The target is a chitin-binding type-3 domain-containing protein from an unclassified Streptomyces.

Target sequence: MAQSDWDFAKYSVKFAGVTPPTGTPTPTPTPTPTSCKPAWNSSTAYTGGTEVSYEQHNWKAKWWTQNEVPGASTWGPWQDEGAC

The site takes in strand residues Gly49, Thr50 and Lys60 and the loop segments Thr47 to Gly48, Lys62 to Glu68 and Ser73 to Pro77, which include Trp63, Trp64 and Trp75. The binder is an antibody Fv.

Starting design: VH: DVQLQESGPSLVKPSQTLSLTCSVTGDSVTRGPSSWIRKFPGNRLEYMGYVNSQGIPFYNPSLKSRISITRDTSKNQYYLDLNSVTTEDTATYYCANIMAEYWGQGTLVTVSA VL: DIVLTQSPATLSVTPGNSVSLSCRASQSVDDNLHWYQQKSHESPRLLIKAASERASGIPSRFSGSGSGTDFTLSINSVETEDFGMYFCQQFSFPFFTFGGGTKLEIK

Computed backbone of the complex, before any changes:
């Protein structure tokens, strides 16, 4: 069963003096991968709310946009929706 | 807290250029506060344009040949220049972020001979 | 051009009663619609974003609904501080058009 990555990373080192748990941890569900939306195109005008893919991520337009690269700025029109 | 403050003349003569400054604290002009919106007498609002984080302007076509929005990141300010004004440009001018979530207090500009 | 038509233009209400304000778009704007309140001598204040999400600090008596072309702002149990202008704005199409506004006034 998979454990949460946060259980083993930084905090394991910080808790070296702590008594280990005696029970079996309940597994955390793994998120389902999302399929990629149609690819972003620099010449296409996108209405707000439209979803595209770019660089293996899905992006949703926060407002109308044209010729603005997804992820070029965190304050731009494209909201990162996660890997695909 | 984000604060936006408009400054500039309250009276401009026809055919001149209206120039306004938006001073920003609590956020960067490269992140969000980079739009101008105006309210005409009679409560009609118009989104004039904005500058994106890359410095690229997007202007309302009704104003395209007359409007310029620029910024100075070292002063954390951005600017409106509206050329060749007429009395129809009399309005309260607001600076705001692109999605209009934060607004300045507004400044009334009257265009009159 | 996208036109947002707000109705009614003026709405008279006794405090304590509930009201609904309409905003209709000439084309679908999905849920990309904000609602603003503007009281006399103040700047506009964001009430509702994305058709239905209350902005930070907005009382729960304000709610938004709708998608596509037909949107409603509801105010349950209007308080005296709620009187003023209400505007809708869309972000789906260029230049982020505003509606003409609804004036909420005391009856």
């Amino acid at each position: 069963m998979a454990q949460s990555d946060w259980d083993f990373a930084k905090y394991s080192v910080k808790f070296a003096g702590v008594t280990p748990p005696t029970g079996t941890p309940t597994p955390t569900p793994t998120p389902t991968p999302t399929s990629c939306k149609p690819a972003w195109n620099s010449s296409t005008a996108y209405t707000g709310g439209t979803e595209v893919s770019y660089e293996q991520h899905n992006w949703k337009a926060k407002w109308w946009t044209q010729n603005e690269v997804p992820g070029a700025s965190t304050w731009g029109p494209w909201q990162d929706e996660g890997a695909c | 807290d984000v604060q936006l403050q408009e400054s500039g003349p309250s009276l401009v003569k026809p055919s001149q250029t209206l120039s306004l400054t938006c001073s920003v604290t609590g956020d960067s002009v490269t992140r969000g506060p980079s739009s101008w919106i105006r309210k005409f007498p009679g409560n009609r609002l118009e989104y004039m344009g904005y500058v994106n984080s890359q410095g690229i302007p997007f202007y309302n076509p009704s104003l395209k040949s007359r409007i310029s929005i620029t910024r100075d990141t070292s002063k954390n300010q951005y600017y409106l220049d509206l050329n060749s004004v007429t009395t129809e440009d009399t309005a309260t001018y607001y600076c705001a972020n692109i999605m209009a979530e934060y607004w300045g207090q507004g400044t009334l500009v009257t265009v009159s001979a | 051009d996208i036109v947002l038509t707000q109705s009614p233009a003026t709405l008279s209400v006794t405090p304590g009663n509930s009201v609904s304000l309409s905003c209709r778009a000439s084309q679908s704007v999905d849920d990309n619609l904000h609602w603003y309140q503007q009281k006399s001598h103040e700047s506009p204040r964001l009430l509702i974003k994305a058709a239905s999400e209350r902005a930070s600090g907005i009382p729960s008596r304000f709610s938004g609904s709708g998608s596509g072309t037909d949107f409603t702002l509801s105010i349950n149990s209007v308080e005296t501080e709620d009187f003023g202008m209400y505007f809708c704005q869309q972000f789906s199409f260029p230049f982020f058009t505003f509606g003409g506004g609804t004036k909420l006034e005391i009856k």

Binder residues are marked HC (heavy chain) or LC (light chain) and numbered sequentially along each chain; unmarked residues are the target's. Every structure and outcome here is a computed prediction, not a laboratory measurement. A script chooses the changes, and each candidate is compared with the best design so far, called the template.

What happens on changing LC asparagine 32 to glutamine and LC phenylalanine 93 to tyrosine? LC Asn32 lies against Gly48 and hydrogen-bonds to its backbone, while LC Phe93 rests on Thr47.

Result: The pair is predicted to be neutral, and the template stays. LC Gln32 touches Gly48 and Gly49 but lacks the hydrogen bond, LC Tyr93 still meets Thr47, and HC Pro33 gains contact with Trp63. Gains and losses may cancel.

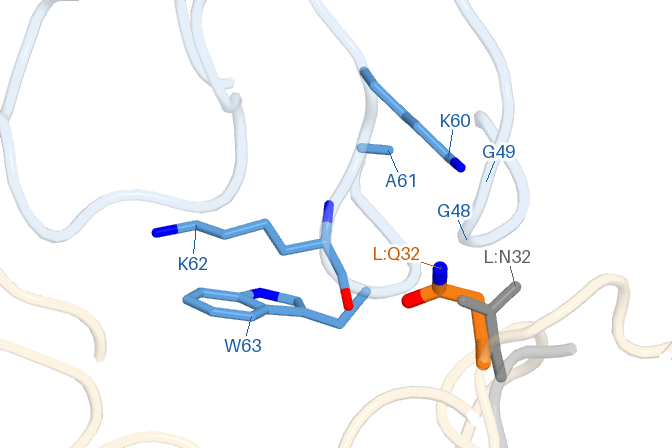
LC asparagine 32 to glutamine near Gly48 and Gly49, with the old side chain gray, the new one orange and target residues blue. Only one of the repeated predictions is pictured each time, with dashes for its possible hydrogen bonds; the discussion ignores those that don't recur across predictions.

What about LC asparagine 32 to serine with LC phenylalanine 91 to leucine? LC Asn32 bonds to Gly48. LC Phe91, in CDR-L3, leans on Trp63 and forms a backbone-to-backbone hydrogen bond with Trp64.

Result: This candidate comes out ahead in the prediction and becomes the template. LC Ser32 touches Gly48 and bonds to the Gly49 backbone, and LC Leu91 preserves that position's contacts. The Fv resettles: HC Pro33 meets Trp63, HC Ser53 bonds to Glu68, and HC Arg31 trades Trp75 for a backbone bond to Ser73. Smaller side chains may allow a closer fit, though neither change can be credited alone.

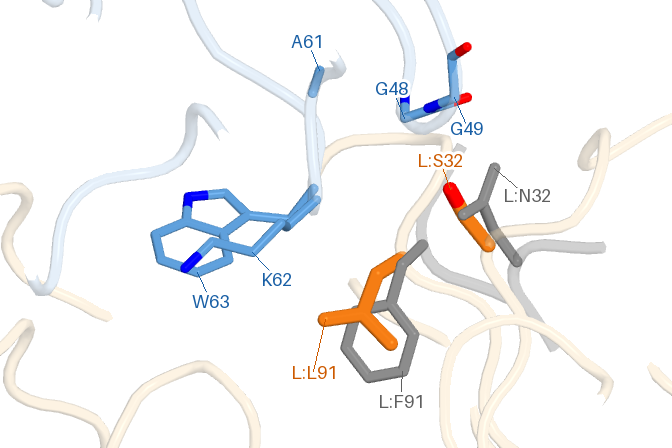
LC phenylalanine 91 to leucine and LC asparagine 32 to serine, with Gly48, Gly49 and Trp63.

How does LC serine 92 to glycine fare? The serine hydrogen-bonds to the Gly48 backbone through both its own backbone and its hydroxyl.

Result: It is predicted to impair binding severely and is dropped. The backbone bond survives without the hydroxyl's. Glycine also makes a chain more flexible, so a loosened CDR-L3 may matter more than the missing bond.

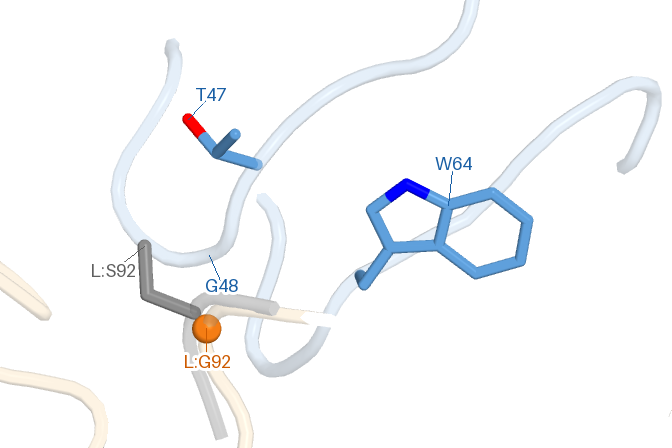
LC serine 92 to glycine, with Thr47, Gly48 and Trp64.

What follows from HC proline 33 to asparagine? This CDR-H1 proline sits against Trp63 and Trp75.

Result: The candidate underperforms in silico, so the template stands. HC Asn33 only grazes Trp75. As the Fv moves, HC Val29 reaches Trp75, but HC Arg31 loses its bond to Ser73 and HC Ser53 its bond to Glu68. A polar amide may suit these aromatic surroundings poorly.

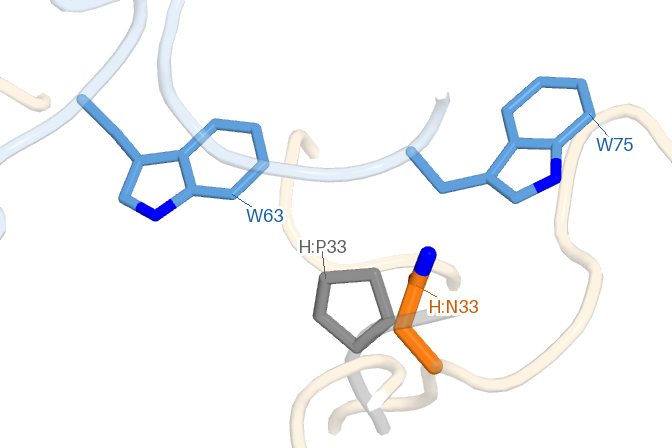
HC proline 33 to asparagine, with Trp63 and Trp75.

What does LC serine 92 to arginine do? It puts a long, charged side chain where the hydroxyl bonds to Gly48.

Result: The change is predicted to be strongly deleterious and is discarded. LC Arg92 keeps the backbone bond and reaches Thr47, but the side-chain bond is gone. Bulk and charge are probably hard to accommodate where the backbones run so close.

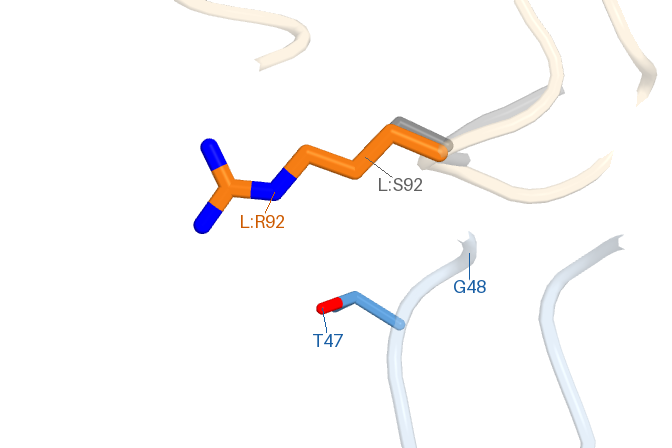
LC serine 92 to arginine near Thr47 and Gly48, with the old binder laid onto the new pose.

How do HC tyrosine 50 to tryptophan and LC serine 92 to phenylalanine work together? HC Tyr50 just brushes Trp64, and LC Ser92 bonds to Gly48.

Result: They come out behind in the prediction, and neither is kept. HC Trp50 contacts Trp63 and Trp64, and HC Arg31 regains Trp75. LC Phe92 covers Thr47 and Gly48, retaining only the backbone bond. Crowding at LC 92 may outweigh the added contact, but either change could be responsible.

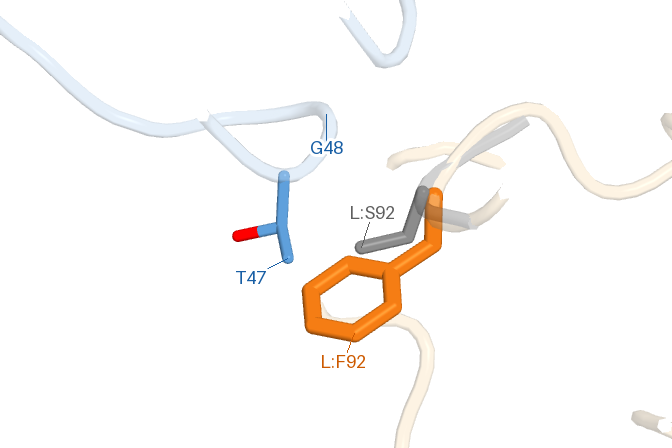
LC serine 92 to phenylalanine, with Thr47 and Gly48.

What is the effect of HC tyrosine 102 to leucine with LC aspartate 30 to histidine? HC Tyr102 rests on Trp75, while LC Asp30 skims Gly48 and Gly49.

Result: The pair is predicted to impair binding and is set aside. In an altered pose, LC His30 bonds to the Gly48 backbone and HC Arg31 meets Trp75, but HC Leu102 has no consistent contact. Losing an aromatic partner for Trp75 is a plausible cost.

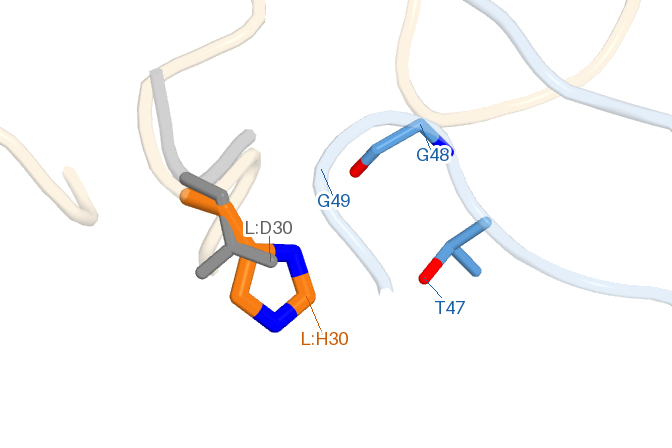
LC aspartate 30 to histidine, with Thr47, Gly48 and Gly49.

What about HC proline 33 to phenylalanine? The proline touches Trp63 and Trp75.

Result: This candidate outperforms the template in silico and replaces it, although HC Phe33 has no lasting contact with the target. The Fv repositions so that HC Thr30 makes a backbone hydrogen bond to Trp75, and HC Arg31 and HC Ser53 lie against that tryptophan. HC Arg31 gives up Ser73. The benefit seems indirect, perhaps from a reshaped CDR-H1.

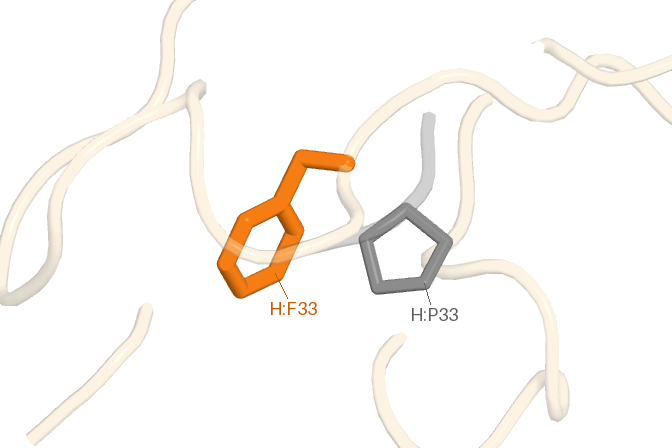
HC proline 33 to phenylalanine, with the old binder laid onto the new pose and no target residue near enough to draw.

How does the design respond to LC aspartate 31 to glutamate plus LC serine 92 to phenylalanine? LC Asp31 forms a salt bridge with Lys60, and LC Ser92 bonds to Gly48.

Result: The combination is predicted to be deleterious, and the template is retained. LC Glu31 loses the salt bridge despite its unchanged charge. LC Phe92 touches Thr47 and keeps only its backbone bond. With the Fv displaced, LC Ser32 loses its bonds to Gly48 and Gly49, and LC Phe93 leaves Thr47. Both larger side chains may disturb this patch.

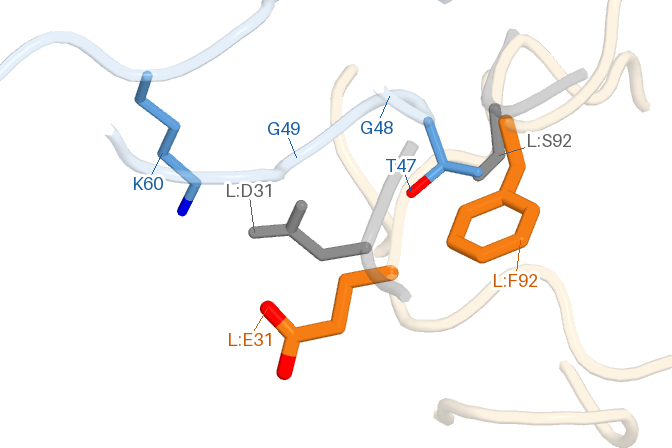
LC serine 92 to phenylalanine and LC aspartate 31 to glutamate, with Thr47, Gly48, Gly49 and Lys60.

What comes of LC aspartate 30 to threonine? The aspartate has only glancing contact with Gly48, Gly49 and Thr50.

Result: The candidate comes out level in the prediction and is not adopted. The pose adjusts and LC Thr30 bonds to the Gly48 backbone. An exposed hydrogen bond may gain little because it merely replaces one to water.

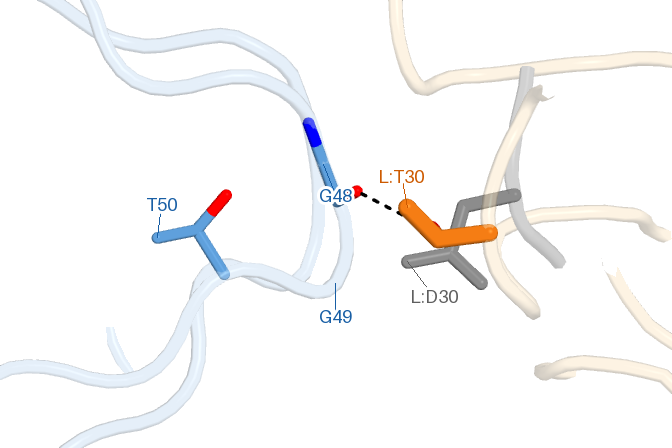
LC aspartate 30 to threonine, with Gly48, Gly49 and Thr50.

How does HC asparagine 52 to phenylalanine perform? This CDR-H2 asparagine lies against Glu68.

Result: It falls far behind in the prediction and is rejected. The complex cannot be modelled with confidence, so no new contacts can be read from it. A large nonpolar ring plausibly fits badly beside the Glu68 carboxylate.

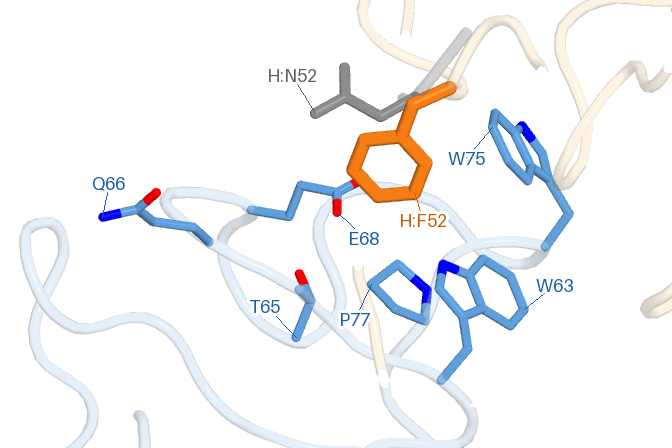
HC asparagine 52 to phenylalanine, laid onto the earlier design's pose, with Trp63, Gln66, Glu68 and Trp75.

What happens with HC threonine 30 to tyrosine and HC isoleucine 56 to arginine? HC Thr30 bonds through its backbone to Trp75, whereas HC Ile56 has no regular partner on the target.

Result: The pair underperforms in silico and is left behind. HC Tyr30 loses hold of Trp75, and HC Arg56 scarcely reaches Gln66. In the new orientation HC Gln54 meets Glu68, but HC Arg31 loses a hydrogen bond to Thr74. Disturbing CDR-H1 may be the cost, though the changes are not separated.

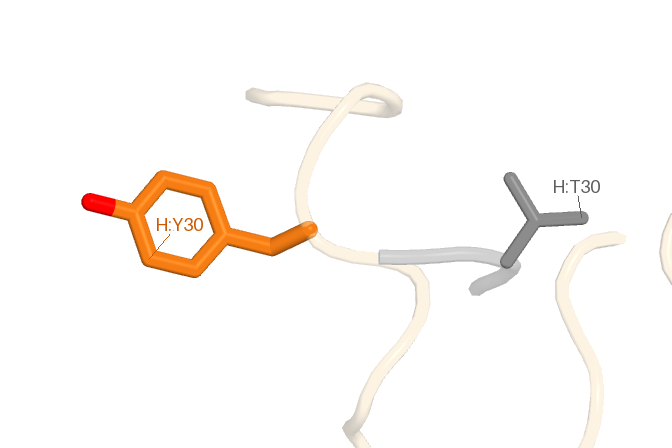
HC threonine 30 to tyrosine, with the old binder laid onto the new pose and no target residue near enough to draw.

What does LC serine 92 to alanine do? It removes the hydroxyl that bonds to Gly48 and leaves a methyl group.

Result: The change is predicted to be neutral, so serine stays. The Fv moves, but the backbone bond holds. The hydroxyl therefore looks dispensable on this template. Together with the glycine and arginine candidates, this suggests a need for a small side chain that still restrains the backbone.

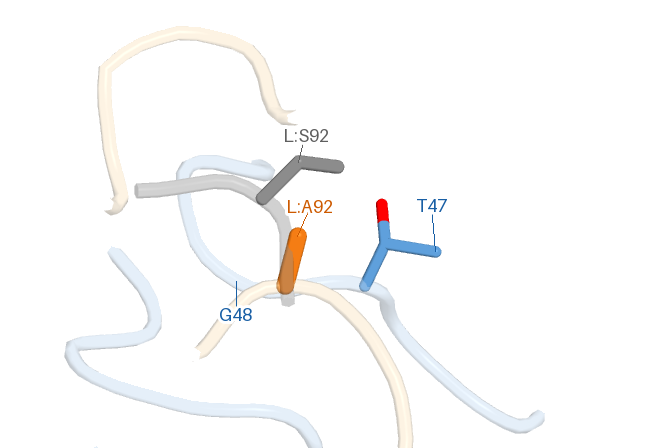
LC serine 92 to alanine, with Thr47 and Gly48.

What about HC proline 57 to valine with LC serine 32 to alanine? HC Pro57 makes no stable target contact, while LC Ser32 touches Gly48 and bonds to the backbones of Gly48 and Gly49.

Result: The candidate matches the template in silico without replacing it. HC Val57 likewise has no partner. LC Ala32 loses the hydrogen bonds but stays against Gly48, which LC Ser92 also presses on after the pose adjusts. Close fit may count for more here than the hydroxyl.

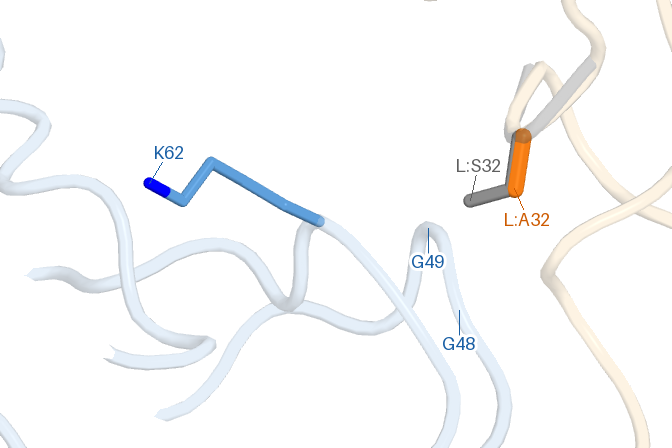
LC serine 32 to alanine near Gly48, Gly49 and Lys62, with the old binder laid onto the new pose.

How do HC glycine 55 to serine and LC leucine 91 to phenylalanine fare? HC Gly55 has no persistent target contact, and LC Leu91 touches Trp63 and bonds to the Trp64 backbone.

Result: They are predicted to impair binding and are not carried forward. LC Phe91 makes the same contacts, HC Ser55 makes no lasting ones, and HC Gln54 meets Glu68 as the Fv shifts. The contacts do not explain the decline. Leucine may fit Trp63 better, or CDR-H2 may need its glycine to turn.

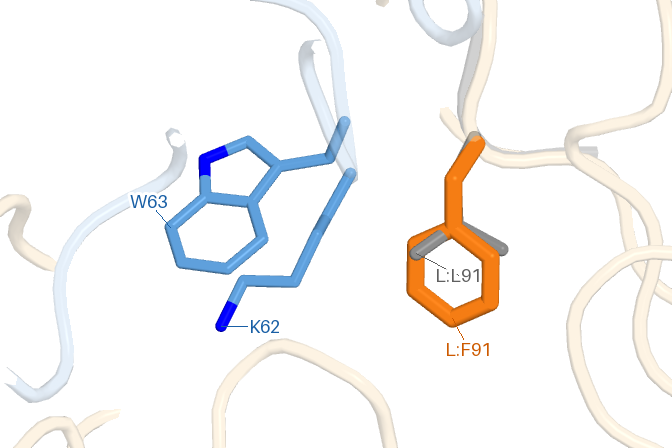
LC leucine 91 to phenylalanine, with Lys62 and Trp63.

What follows from HC serine 53 to threonine and LC proline 94 to leucine? HC Ser53 bonds to Glu68 through backbone and side chain and touches Trp75, while LC Pro94 rests on Trp64.

Result: The pair is predicted to be beneficial and gives a new template. HC Thr53 keeps the bonds and nestles against Glu68, Ser73 and Trp75. LC Leu94 stays on Trp64, and the adjusted pose brings LC Phe96 onto it too. Both changes add nonpolar surface that probably improves packing, though their separate shares are unknown.

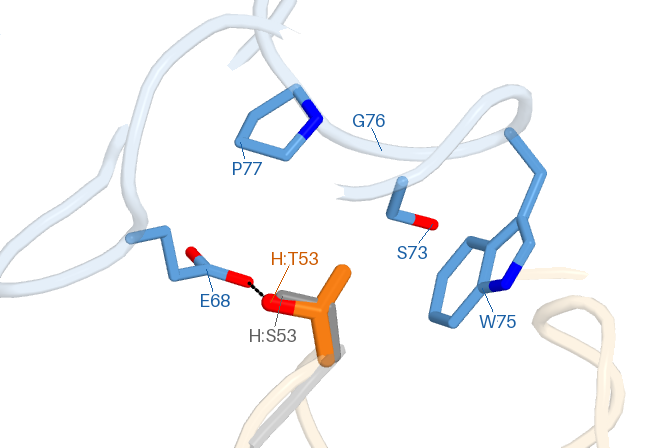
HC serine 53 to threonine, with Glu68, Ser73 and Trp75.

What is the effect of HC glycine 32 to tyrosine with LC serine 92 to alanine? HC Gly32 lightly brushes Trp75, and LC Ser92 both touches and bonds to Gly48.

Result: This candidate underperforms by a wide margin in silico, and the template remains. LC Ala92 stays on Gly48 with its backbone bond. HC Tyr32 contacts Trp75 and Gly76, but HC Thr30 loses Trp75, HC Arg31 loses Thr74 and HC Thr53 loses Ser73. Since alanine alone is neutral on an earlier template, the tyrosine is the likelier cause, perhaps by wedging into a tight space.

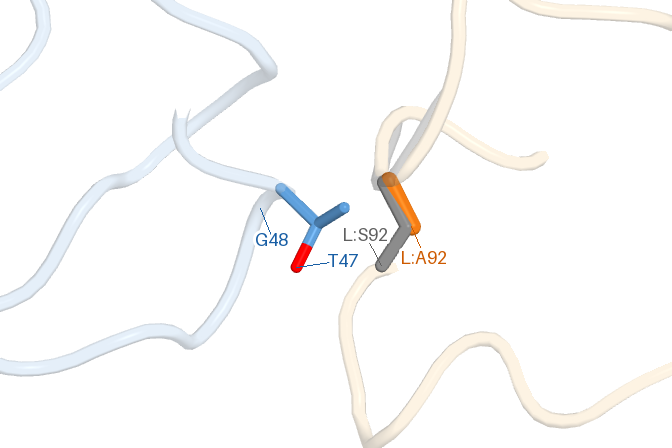
LC serine 92 to alanine, with Thr47 and Gly48.

The best design overall carries HC proline 33 to phenylalanine, HC serine 53 to threonine, LC asparagine 32 to serine, LC phenylalanine 91 to leucine and LC proline 94 to leucine. It comes out far ahead of the start in the prediction, with a confidently modelled interface.

Final design: VH: DVQLQESGPSLVKPSQTLSLTCSVTGDSVTRGFSSWIRKFPGNRLEYMGYVNTQGIPFYNPSLKSRISITRDTSKNQYYLDLNSVTTEDTATYYCANIMAEYWGQGTLVTVSA VL: DIVLTQSPATLSVTPGNSVSLSCRASQSVDDSLHWYQQKSHESPRLLIKAASERASGIPSRFSGSGSGTDFTLSINSVETEDFGMYFCQQLSFLFFTFGGGTKLEIK

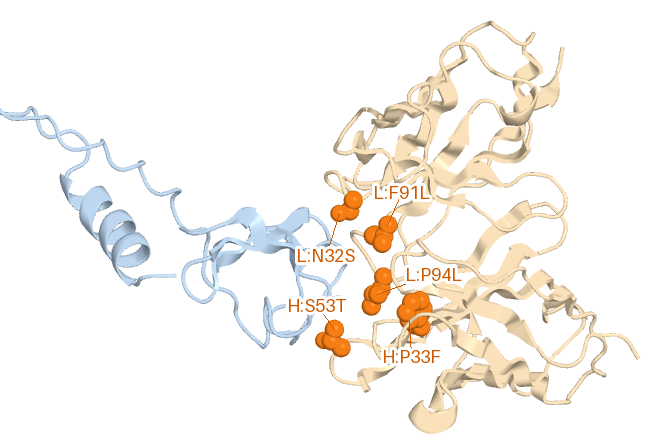
The final complex, with the target pale blue, the binder pale orange and the side chains that differ from the start as orange spheres.

For this target, the predictions favor nonpolar cover for the tryptophans. LC Leu91, HC Ile98 and HC Met99 meet Trp63, LC Leu94 and HC Phe58 meet Trp64, and LC Phe96 spans both. Trp75 is held by HC Thr30, HC Arg31, HC Thr53 and HC Ile98, apparently with indirect help from HC Phe33.

Around the tryptophans, the predictions favor compact side chains and backbone pairing: LC 91 with Trp64, and LC 92 with Gly48. Serine or alanine suits LC 32 and LC 92, with LC Phe93 alongside on Thr47. Lys60 pairs with the short acid LC Asp31, and Glu68 with the small polar HC Asn52 and HC Thr53.

They disfavor glycine or arginine at LC 92, asparagine at HC 33 and phenylalanine at HC 52. Less certainly, because the changes come in pairs, they also disfavor phenylalanine at LC 92, tyrosine at HC 30 or HC 32, glutamate at LC 31 and the loss of HC Tyr102. An added contact brings little predicted benefit if it disturbs the loops already holding the site.